The target is a DUF3168 domain-containing protein from Devosia.

Target sequence: MTEPSLALQMAIRARLVASPHVMELVEPPNIRDGGTRPEAFPSIILGSAQVETAGHYRTYRNVTVYLDLHIWGETLEATKNVGAAVSKALFGEPDVPGFDLTNGLSVERSIYMTDPSACGHGVVSLRALMGGAI

Starting binder sequence: SERRLIVRGKSYTLDELEELAEDYYEELEEASGDPDEQYNIVLNLIEVHQALRFAAPEFDDEDLERILEIEEEIEDKMKEYFPDIDISNNPPN

Co-folded model of the target and the binder:
């Protein structure tokens, strides 16, 4: 059984690489996990995750998973364009093997800003309610 | 027991988190002339803001009002140092 946040991360990556809108803007190797500012732009970095128990019934458990995506671009505009493609690609209910996503994946907050090197940086905060047999 | 909020794997009460944000405000002022340091401090404020957003649905009305005030202060402070910052707190559709 895959850990919930890893399962979600894998499903998100699969959805992004399947999106023609994302693929027009971001090379597949630049969609990755990791903590630091990337060397290649544009990039989508799957950031830290937090898993909280949302409910428990004997052999069935719900968790809430929070995950940040970091979007980097050469300009603020380019970064926002990638963010729009990401939001479109993630709309709806992703298929996460081993888990039920009742209300799909939601974007809770988006922040876009320019870093001191004049590159664009976006932080897109995601939330998912995930259920699975235990 | 008192509701706690998580930032980078550490647990905070709402009072402690507000104090953390205020410490970052002081750090921003002290980092005048060092935009790389100010940016890193703003990233820390973004994580505090995120913790408040994620926790808000689980607080009562009085604490929720306080949470929203803290979020607004953080947003204002970030915009003071990085005016082109664009923040959306609603789910996009």
């Amino acid at each position: 059984m895959t850990e919930p946040s890893l399962a979600l991360q894998m499903a998100i990556r699969a959805r992004l690489v399947a999106s023609p809108h994302v693929m027009e803007l971001v090379e597949p190797p630049n969609i990755r996990d990791g903590g630091t500012r990337p060397e290649a732009f544009p990039s989508i970095i799957l950031g830290s995750a937090q898993v909280e128990t949302a409910g428990h019934y004997r052999t069935y458990r719900n968790v809430t998973v929070y995950l940040d995506l970091h979007i980097w671009g050469e300009t603020l505009e380019a970064t926002k364009n990638v963010g729009a493609a990401v939001s479109k690609a993630l709309f709806g209910e992703p298929d996460v093997p081993g888990f039920d996503l009742t209300n799909g994946l939601s974007v809770e907050r988006s922040i876009y800003m320019t870093d001191p090197s004049a590159c664009g940086h976006g932080v897109v905060s995601l939330r998912a309610l995930m259920g699975g047999a235990i | 027991s008192e509701r706690r909020l998580i930032v980078r794997g550490k647990s905070y009460t709402l009072d402690e988190l507000e104090e953390l944000a205020e410490d970052y405000y002081e750090e921003l002022e002290e980092a005048s002339g060092d935009p790389d340091e100010q940016y890193n401090i703003v990233l820390n404020l973004i994580e505090v803001h995120q913790a408040l957003r994620f926790a808000a649905p689980e607080f009562d009305d009085e604490d929720l009002e306080r949470i929203l005030e803290i979020e607004e202060e953080i947003e204002d402070k970030m915009k003071e140092y990085f005016p082109d910052i664009d923040i959306s707190n609603n789910p996009p559709n």

All structures and binding effects described here are computed predictions, and none is an experimental finding.

The first candidate is Asp36→Gly/Ile87→Glu/Ser88→Asn. In the starting binder, Asp36 rests against target Pro116, Ile87 lies on target Ile111, and Ser88 pairs its backbone with target Ser110. With these edits installed, the binder is predicted to be far inferior, so the starting design remains the parent. No reliable pose emerges. Putting a charge against hydrophobic Ile111 is a plausible cause, as is weakening a helix with glycine.

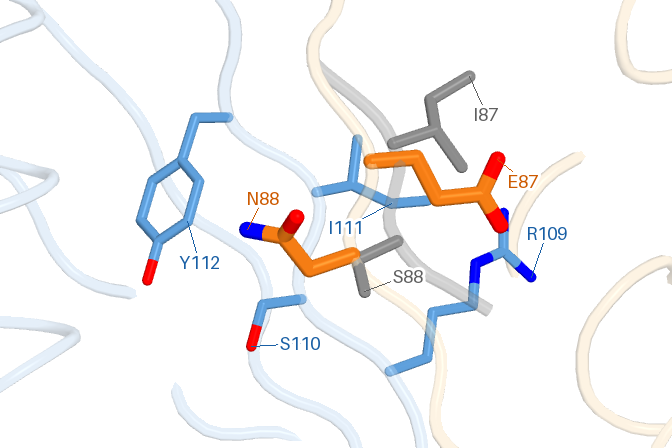
Ile87→Glu/Ser88→Asn near target Ser110, Ile111 and Tyr112, with old side chains gray, new ones orange and target residues blue. Each close-up shows one of several predicted models, with close polar atoms joined by dashes; only those that persist from model to model count as bonds in the text.

Tyr39→Asn/Asp86→Asn edits a helix and a strand. Binder Tyr39 covers target Met113, Asp115 and Pro116 and hydrogen-bonds to His121, while binder Asp86 forms a salt bridge with target Lys80 and a backbone pair with Tyr112. With both asparagines in place, the model suggests far worse binding, and the parent stays. The binder cannot be placed with confidence. Lost hydrophobic cover on Met113, lost charge beside Lys80, or both may be responsible.

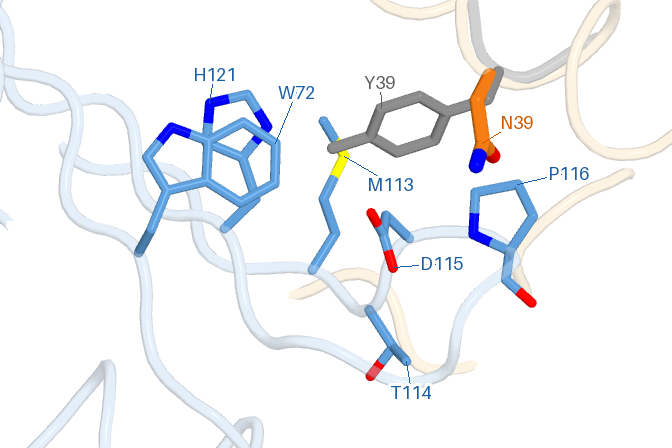
Tyr39→Asn, laid onto the parent's pose, near target Met113, Asp115, Pro116 and His121.

Next comes Phe54→Tyr/Ser88→Asn/Asn89→Ile. Helix residue Phe54 sits against target Tyr66, Glu108 and Ser125. On the binder's strand, Ser88 pairs with target Ser110, and Asn89 only grazes target Glu108 and Arg109. In predicted binding, this variant is improved, and it becomes the parent. Tyr54 hydrogen-bonds to target Asp68 and, through its backbone, to Tyr66. Positions 88 and 89 keep their contacts, and binder Phe82 gains a contact with target Met113 as Ile46 loses one. The added hydroxyl may suit this polar patch, though no edit is isolated.

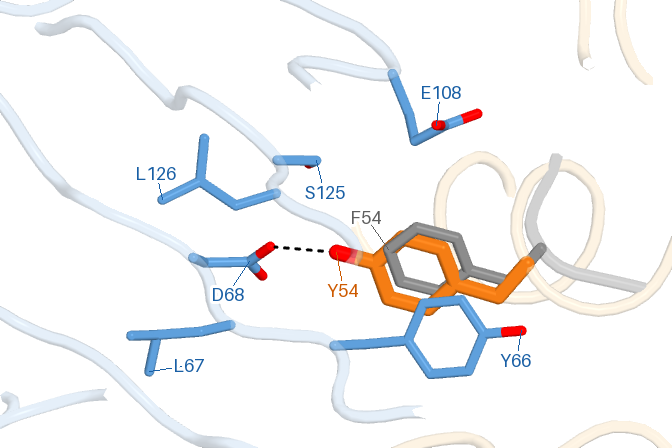
Phe54→Tyr near target Tyr66, Asp68, Glu108 and Ser125.

Pro35→Thr/Tyr39→Val/Asn88→Val replaces a helix proline that brushes target Pro116, the tyrosine over target Met113 and the asparagine paired with target Ser110. In summary, the prediction is a neutral change, and the parent is kept. The pose shifts: Thr35 meets Pro116, Val39 settles on target Met113 and His121, and binder Arg8 reaches target Gln50 and Tyr66. Binder Asp36, Val42 and Ile46 each give up a contact, so gains and losses may cancel.

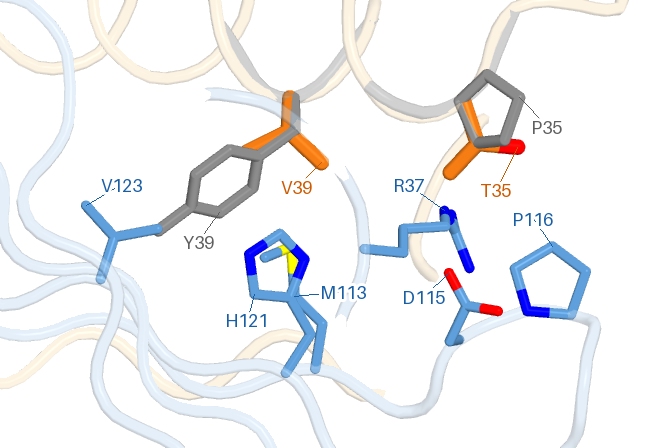
Pro35→Thr/Tyr39→Val, with the old binder laid onto the new pose, near target Met113, Pro116 and His121.

In Ile85→Val/Ile89→Tyr, the first isoleucine is a loop residue touching target Ile111 and Met113, and the second hardly reaches target Glu108 and Arg109. When the pair is modeled, the complex is essentially unaffected, and neither edit is adopted. Val85 holds Met113 but lets go of Ile111, while Tyr89 leans on Arg109. Packing lost at one site is perhaps repaid at the other.

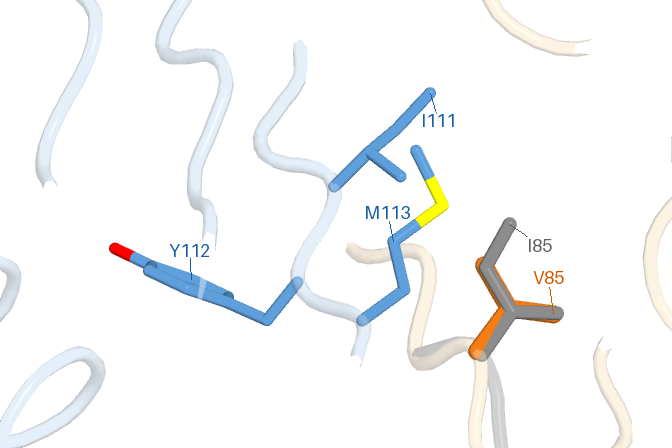
Ile85→Val near target Ile111, Tyr112 and Met113.

Tyr39→Val/Asp86→Glu shrinks the side chain spanning target Met113, Asp115 and Pro116 and lengthens the acid facing target Lys80. With these edits installed, the binder is expected to be superior, and it becomes the parent. Val39 sits on target Met113 and His121, and Glu86 keeps both the salt bridge and the backbone pair with target Tyr112. The pose shifts again, bringing binder Arg8 to target Gln50 and Tyr66. Val39 came with a similar shift in an earlier, neutral candidate, so the gain may depend on the accompanying edits, perhaps on glutamate's longer reach.

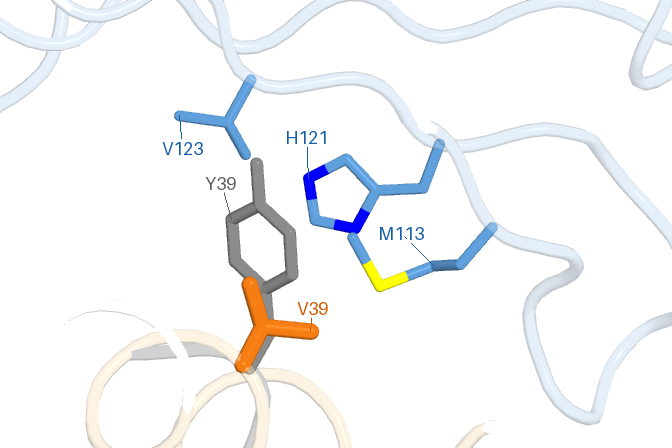
Tyr39→Val, with the old binder laid onto the new pose, near target Met113, His121 and Val123.

The next candidate is Gln50→Thr/Asn88→Val. In the parent's pose, the binder's helical Gln50 hydrogen-bonds to target Arg109, and Asn88 pairs with target Ser110. With both edits in place, the binder is predicted to bind worse, and they are dropped. Val88 preserves the backbone pair, but Thr50 scarcely reaches Arg109. The likelier cause is that threonine is too short to supply the hydrogen bond.

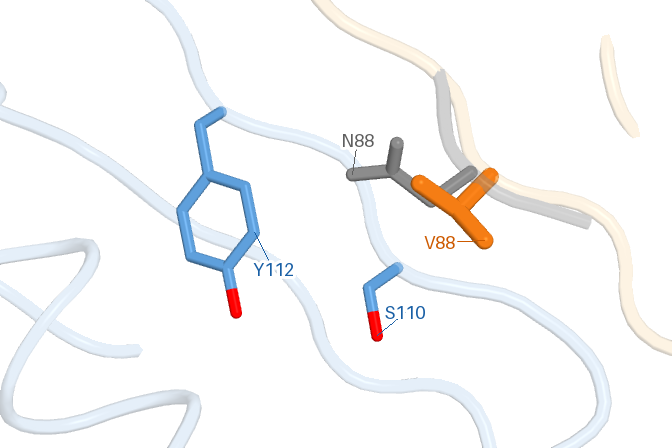
Asn88→Val near target Ser110 and Tyr112.

Arg8→Thr/Asn90→Ile alters two binder loops. Arg8 hydrogen-bonds to target Gln50 and lies on Tyr66, close to the like-charged Arg109. Binder Asn90 bonds to the backbone of target Val107 and pairs with Glu108. Computed binding is impaired, so the parent stands. Thr8 only skims target Glu52, while Ile90 keeps the backbone pair and trades its Val107 bond for packing. Lost hydrogen bonds at either site could explain the decline.

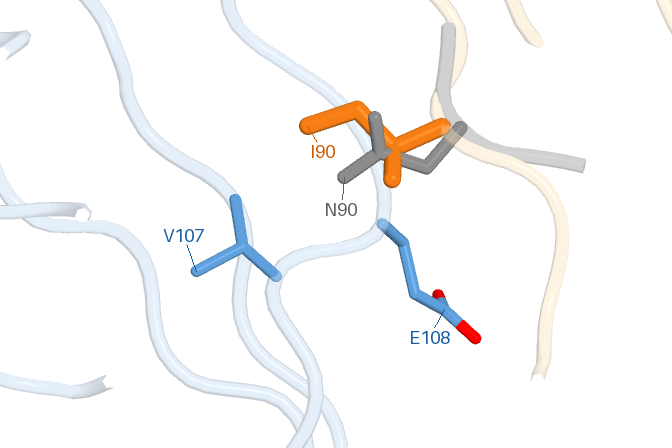
Asn90→Ile near target Val107 and Glu108.

Leu43→Val/Glu47→Asp/Asn88→Val follows. On the binder's helix, Leu43 contacts target Ile111 and Val123, and Glu47 forms a salt bridge with target Arg109. Strand residue Asn88 pairs with target Ser110. The predicted result is a setback, and nothing is carried forward. The salt bridge and backbone pair survive, but Val43 no longer reaches Ile111, and binder Arg8 loses its hydrogen bond to target Gln50. Thinner packing on the hydrophobic patch is a reasonable suspect.

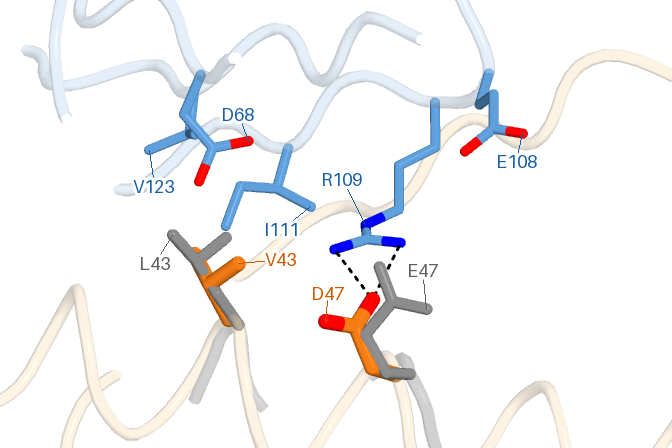
Leu43→Val/Glu47→Asp near target Arg109, Ile111 and Val123.

Arg8→Lys/Ile89→Leu swaps the arginine on target Gln50 and Tyr66 and the isoleucine at the fringe of target Glu108 and Arg109. When this candidate is modeled, the complex is about as stable as before, and the parent is retained. Lys8 reproduces the arginine's contacts, and Leu89 now rests on Arg109. Another long, basic side chain appears able to serve at position 8.

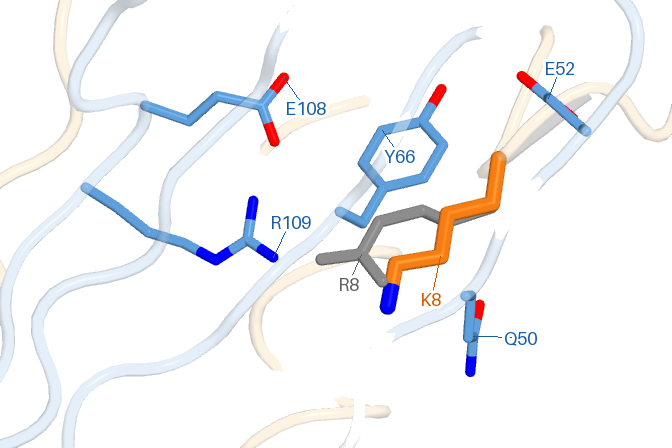
Arg8→Lys near target Gln50, Tyr66 and Arg109.

Asn88→Tyr/Ile89→Met changes neighbors on the binder's strand, one paired with target Ser110 and the other just touching target Glu108 and Arg109. With these installed, the binder is expected to be equivalent, and the parent stays. Tyr88 keeps the backbone pair and adds packing on target Ser110 and Tyr112, while Met89 remains peripheral. The extra contact brings no evident benefit, suggesting that position 88 contributes mainly through its backbone.

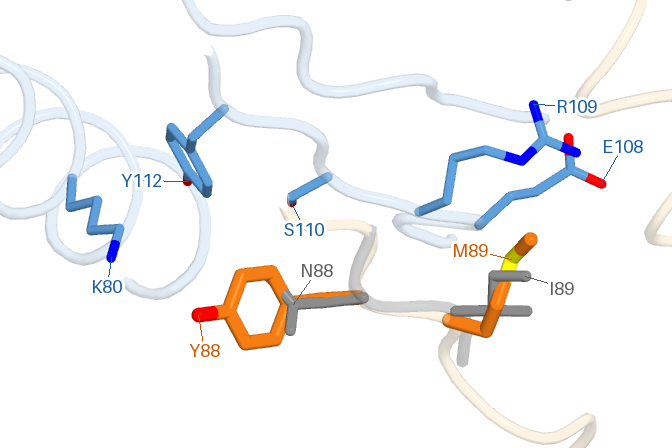
Asn88→Tyr/Ile89→Met near target Glu108, Arg109, Ser110 and Tyr112.

On the same strand, Ile87→Glu/Asn88→Gly replaces the isoleucine on target Ile111 and the asparagine opposite target Ser110. With these in place, the model points to worse binding, and the candidate is set aside. Glu87 makes only glancing contact. Gly88 still pairs with Ser110, but binder Asn90 loses its backbone pair with target Glu108. A carboxylate probably suits Ile111 poorly, and flexible glycine may loosen the strand as well.

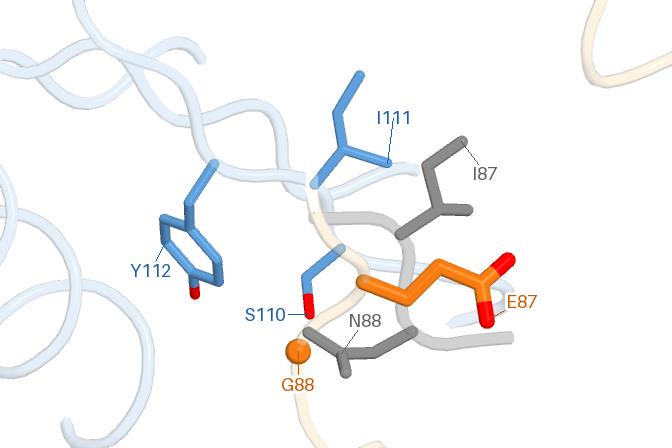
Ile87→Glu/Asn88→Gly near target Ser110, Ile111 and Tyr112.

Val39→Tyr/Asn90→Ile returns tyrosine to the site where valine touches target Met113 and His121, and removes the asparagine bonded to target Val107 and Glu108. In modeled binding, the variant is impaired, leaving the parent in place. Tyr39 recovers its original contacts, but the pose shifts and binder Arg8 leaves target Gln50 and Tyr66. Ile90 touches Val107 without bonding to it. The bulky ring may impose a less favorable pose, though Ile90 could share the blame.

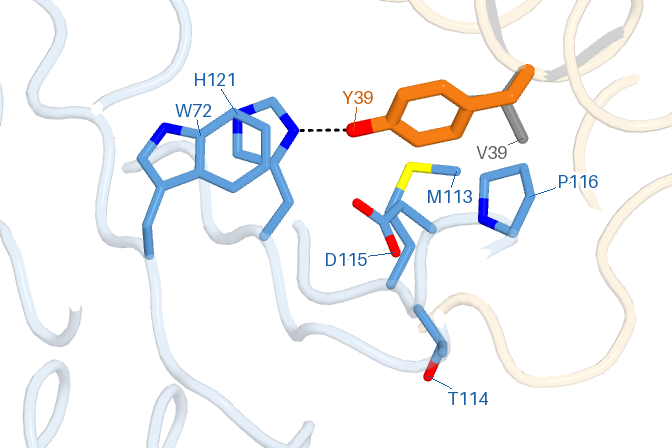
Val39→Tyr, with the old binder laid onto the new pose, near target Met113, Asp115, Pro116 and His121.

Asp36→Trp/Leu43→Lys edits the binder's helix, where Asp36 forms a salt bridge with target Arg37 and Leu43 covers target Ile111 and Val123. The prediction amounts to a large setback, and both edits are discarded. Trp36 spreads over target Gly35, Arg37, His70 and Trp72, and Lys43 turns to a salt bridge with target Asp68. These contacts apparently cannot make up for the original charge pair and hydrophobic packing.

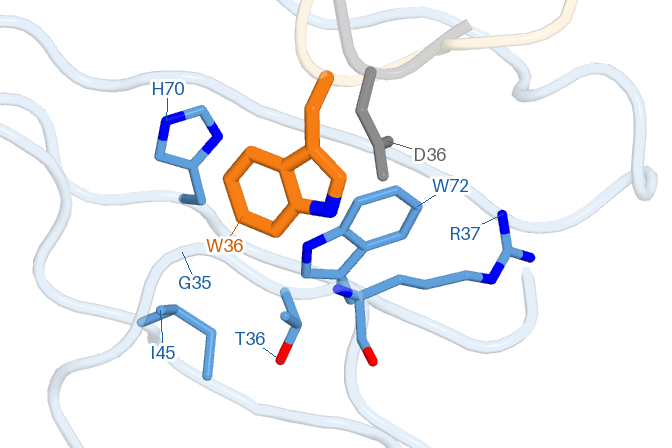
Asp36→Trp near target Gly35, Arg37, His70 and Trp72.

Arg8→Glu/Pro35→Asp/Ile87→Arg changes the charge at three binder sites: Arg8 on target Gln50 and Tyr66, Pro35 on target Pro116, and Ile87 on target Ile111. When it is modeled, the complex is strongly destabilized, and the parent is kept. There is no dependable pose to inspect. Charge at position 87 is again a suspect, and the new acids might be repelled by target Glu52 and Asp115.

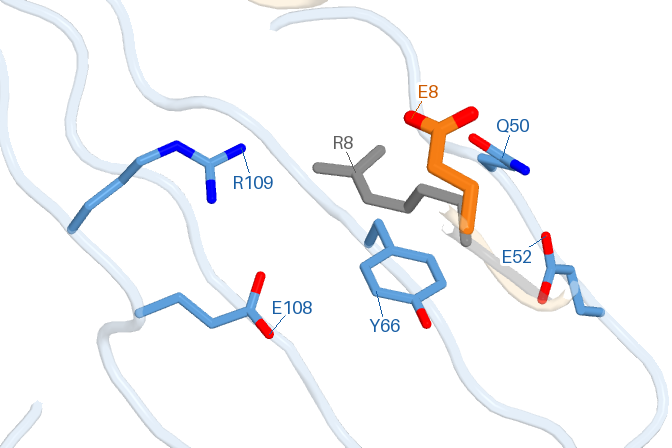
Arg8→Glu, laid onto the parent's pose, near target Gln50, Glu52 and Tyr66.

Val39→Tyr/Asn88→Thr/Ile89→Phe replaces the valine on target Met113 and His121, the asparagine paired with target Ser110 and the isoleucine skirting target Arg109. With these installed, the binder is predicted to be inferior, and it is not taken forward. Thr88 keeps the backbone pair, Phe89 meets Arg109, and Tyr39 again extends to target Asp115 and Pro116. The pose shifts and binder Arg8 disengages. Both returns to tyrosine share this pattern, which suggests that valine fits this parent better.

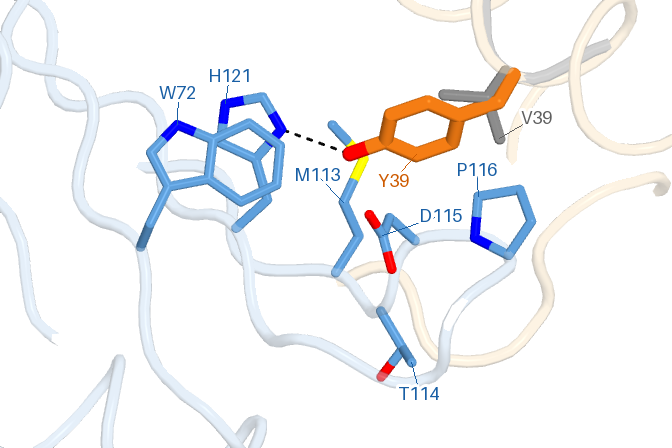
Val39→Tyr near target Met113, Pro116 and His121, with the old binder laid onto the new pose.

Val39→Ser/Gln50→Tyr exchanges the valine against target Met113 and His121 and the glutamine bonded to target Arg109. With this pair in place, the binder is expected to bind far worse, so the parent remains. Ser39 has no persistent target contact, whereas Tyr50 lies on target Glu108 and Arg109 and hydrogen-bonds to the former. Serine is probably too small and polar to cover Met113, though a cost from Tyr50 cannot be excluded.

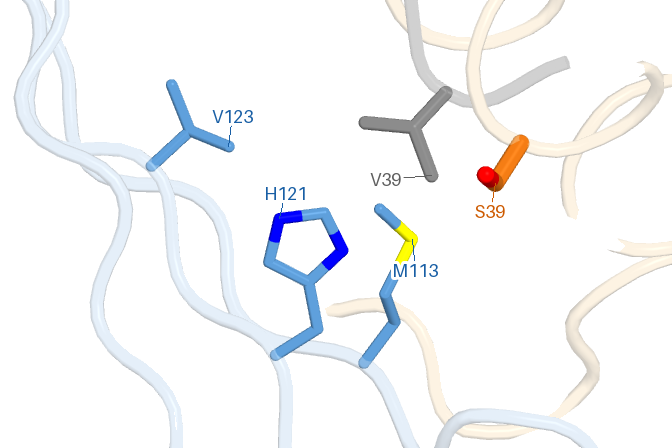
Val39→Ser near target Met113, His121 and Val123.

Arg8→Val/Phe82→Leu/Ile89→Val trims three binder side chains. Arg8 engages target Gln50 and Tyr66, loop residue Phe82 touches target Met113, and Ile89 borders target Glu108 and Arg109. Predicted binding is severely impaired, and the edits are dropped. Without a trustworthy pose, contacts cannot settle the cause. Valine lacks arginine's reach and hydrogen-bonding groups, and leucine may cover Met113 less fully.

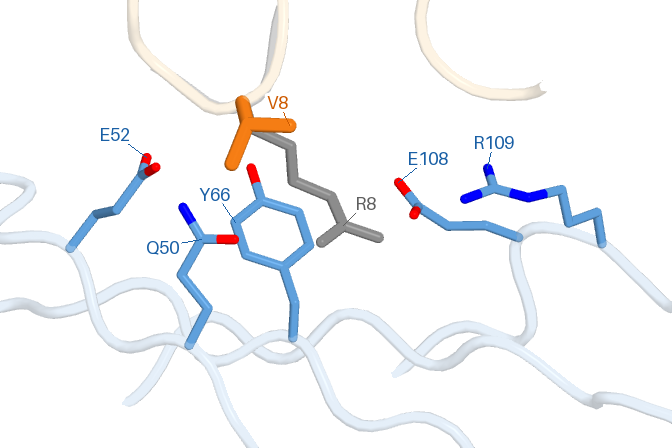
Arg8→Val, laid onto the parent's pose, near target Gln50, Tyr66 and Arg109.

Pro35→Thr/Ile46→Gly edits two helix residues, the proline on target Pro116 and the isoleucine on target Arg109 and Ile111. In summary, the prediction is an improvement, and this candidate becomes the parent. Thr35 stays on Pro116, and Gly46 makes almost no contact. Binder Gln50 now lies against target Glu108 and Arg109 and adds a hydrogen bond to Glu108. Removing bulk may let the helix sit closer, although the two edits are not tested separately.

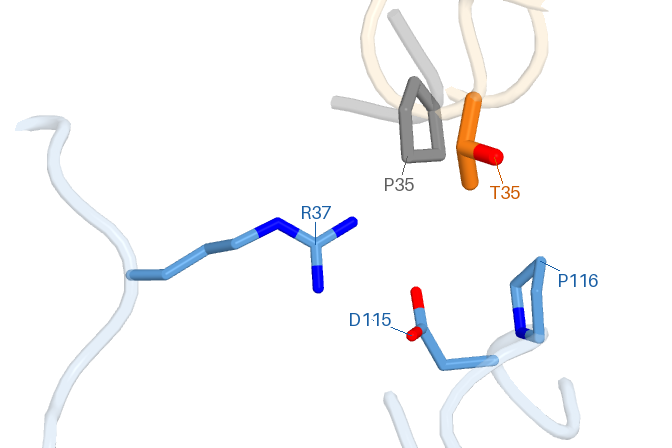
Pro35→Thr near target Arg37, Asp115 and Pro116.

This candidate is the best design overall. It carries Pro35→Thr/Tyr39→Val/Ile46→Gly/Phe54→Tyr/Asp86→Glu/Ser88→Asn/Asn89→Ile, has a confidently modeled interface, and is predicted to bind far better than the start.

Final binder sequence: SERRLIVRGKSYTLDELEELAEDYYEELEEASGDTDEQVNIVLNLGEVHQALRYAAPEFDDEDLERILEIEEEIEDKMKEYFPDIEININPPN

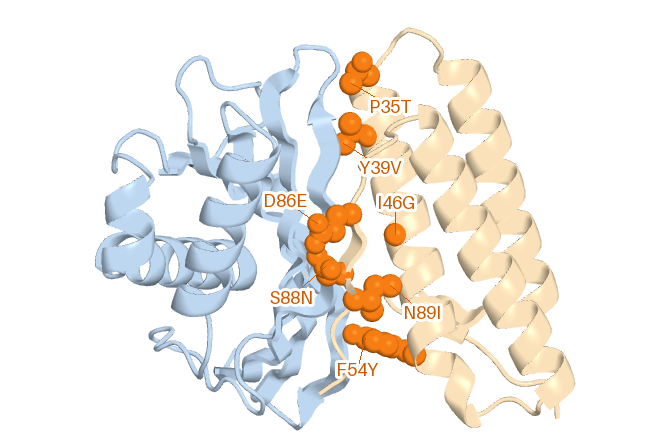
The final complex, with the target pale blue, the binder pale orange and side chains that differ from the start as orange spheres.

The predictions favor a binder that pairs its backbone, at positions 86, 88 and 90, with target Tyr112, Ser110 and Glu108, and covers target Ile111, Met113 and Val123 with hydrophobic side chains. Binder Val39, Leu43, Phe82, Ile85 and Ile87 provide that cover. In the final pose, position 39 appears to suit a compact hydrophobic residue, and position 46 can do without a side chain.

Around this core, the favored binder residues are acids at 36, 47 and 86, facing target Arg37, Arg109 and Lys80 respectively, a long basic residue at 8, and hydrogen-bonding amides at 50 and 90. Positions 88 and 89 tolerate varied side chains, with no clear reward for added packing. Tyr54 arrives with a predicted gain but is not among the final design's main contacts.

The predictions argue against charge at binder positions 43 and 87, small polar residues or a return to tyrosine at 39, and short side chains at 8 and 50. Every candidate combines edits, so each of these preferences remains an inference.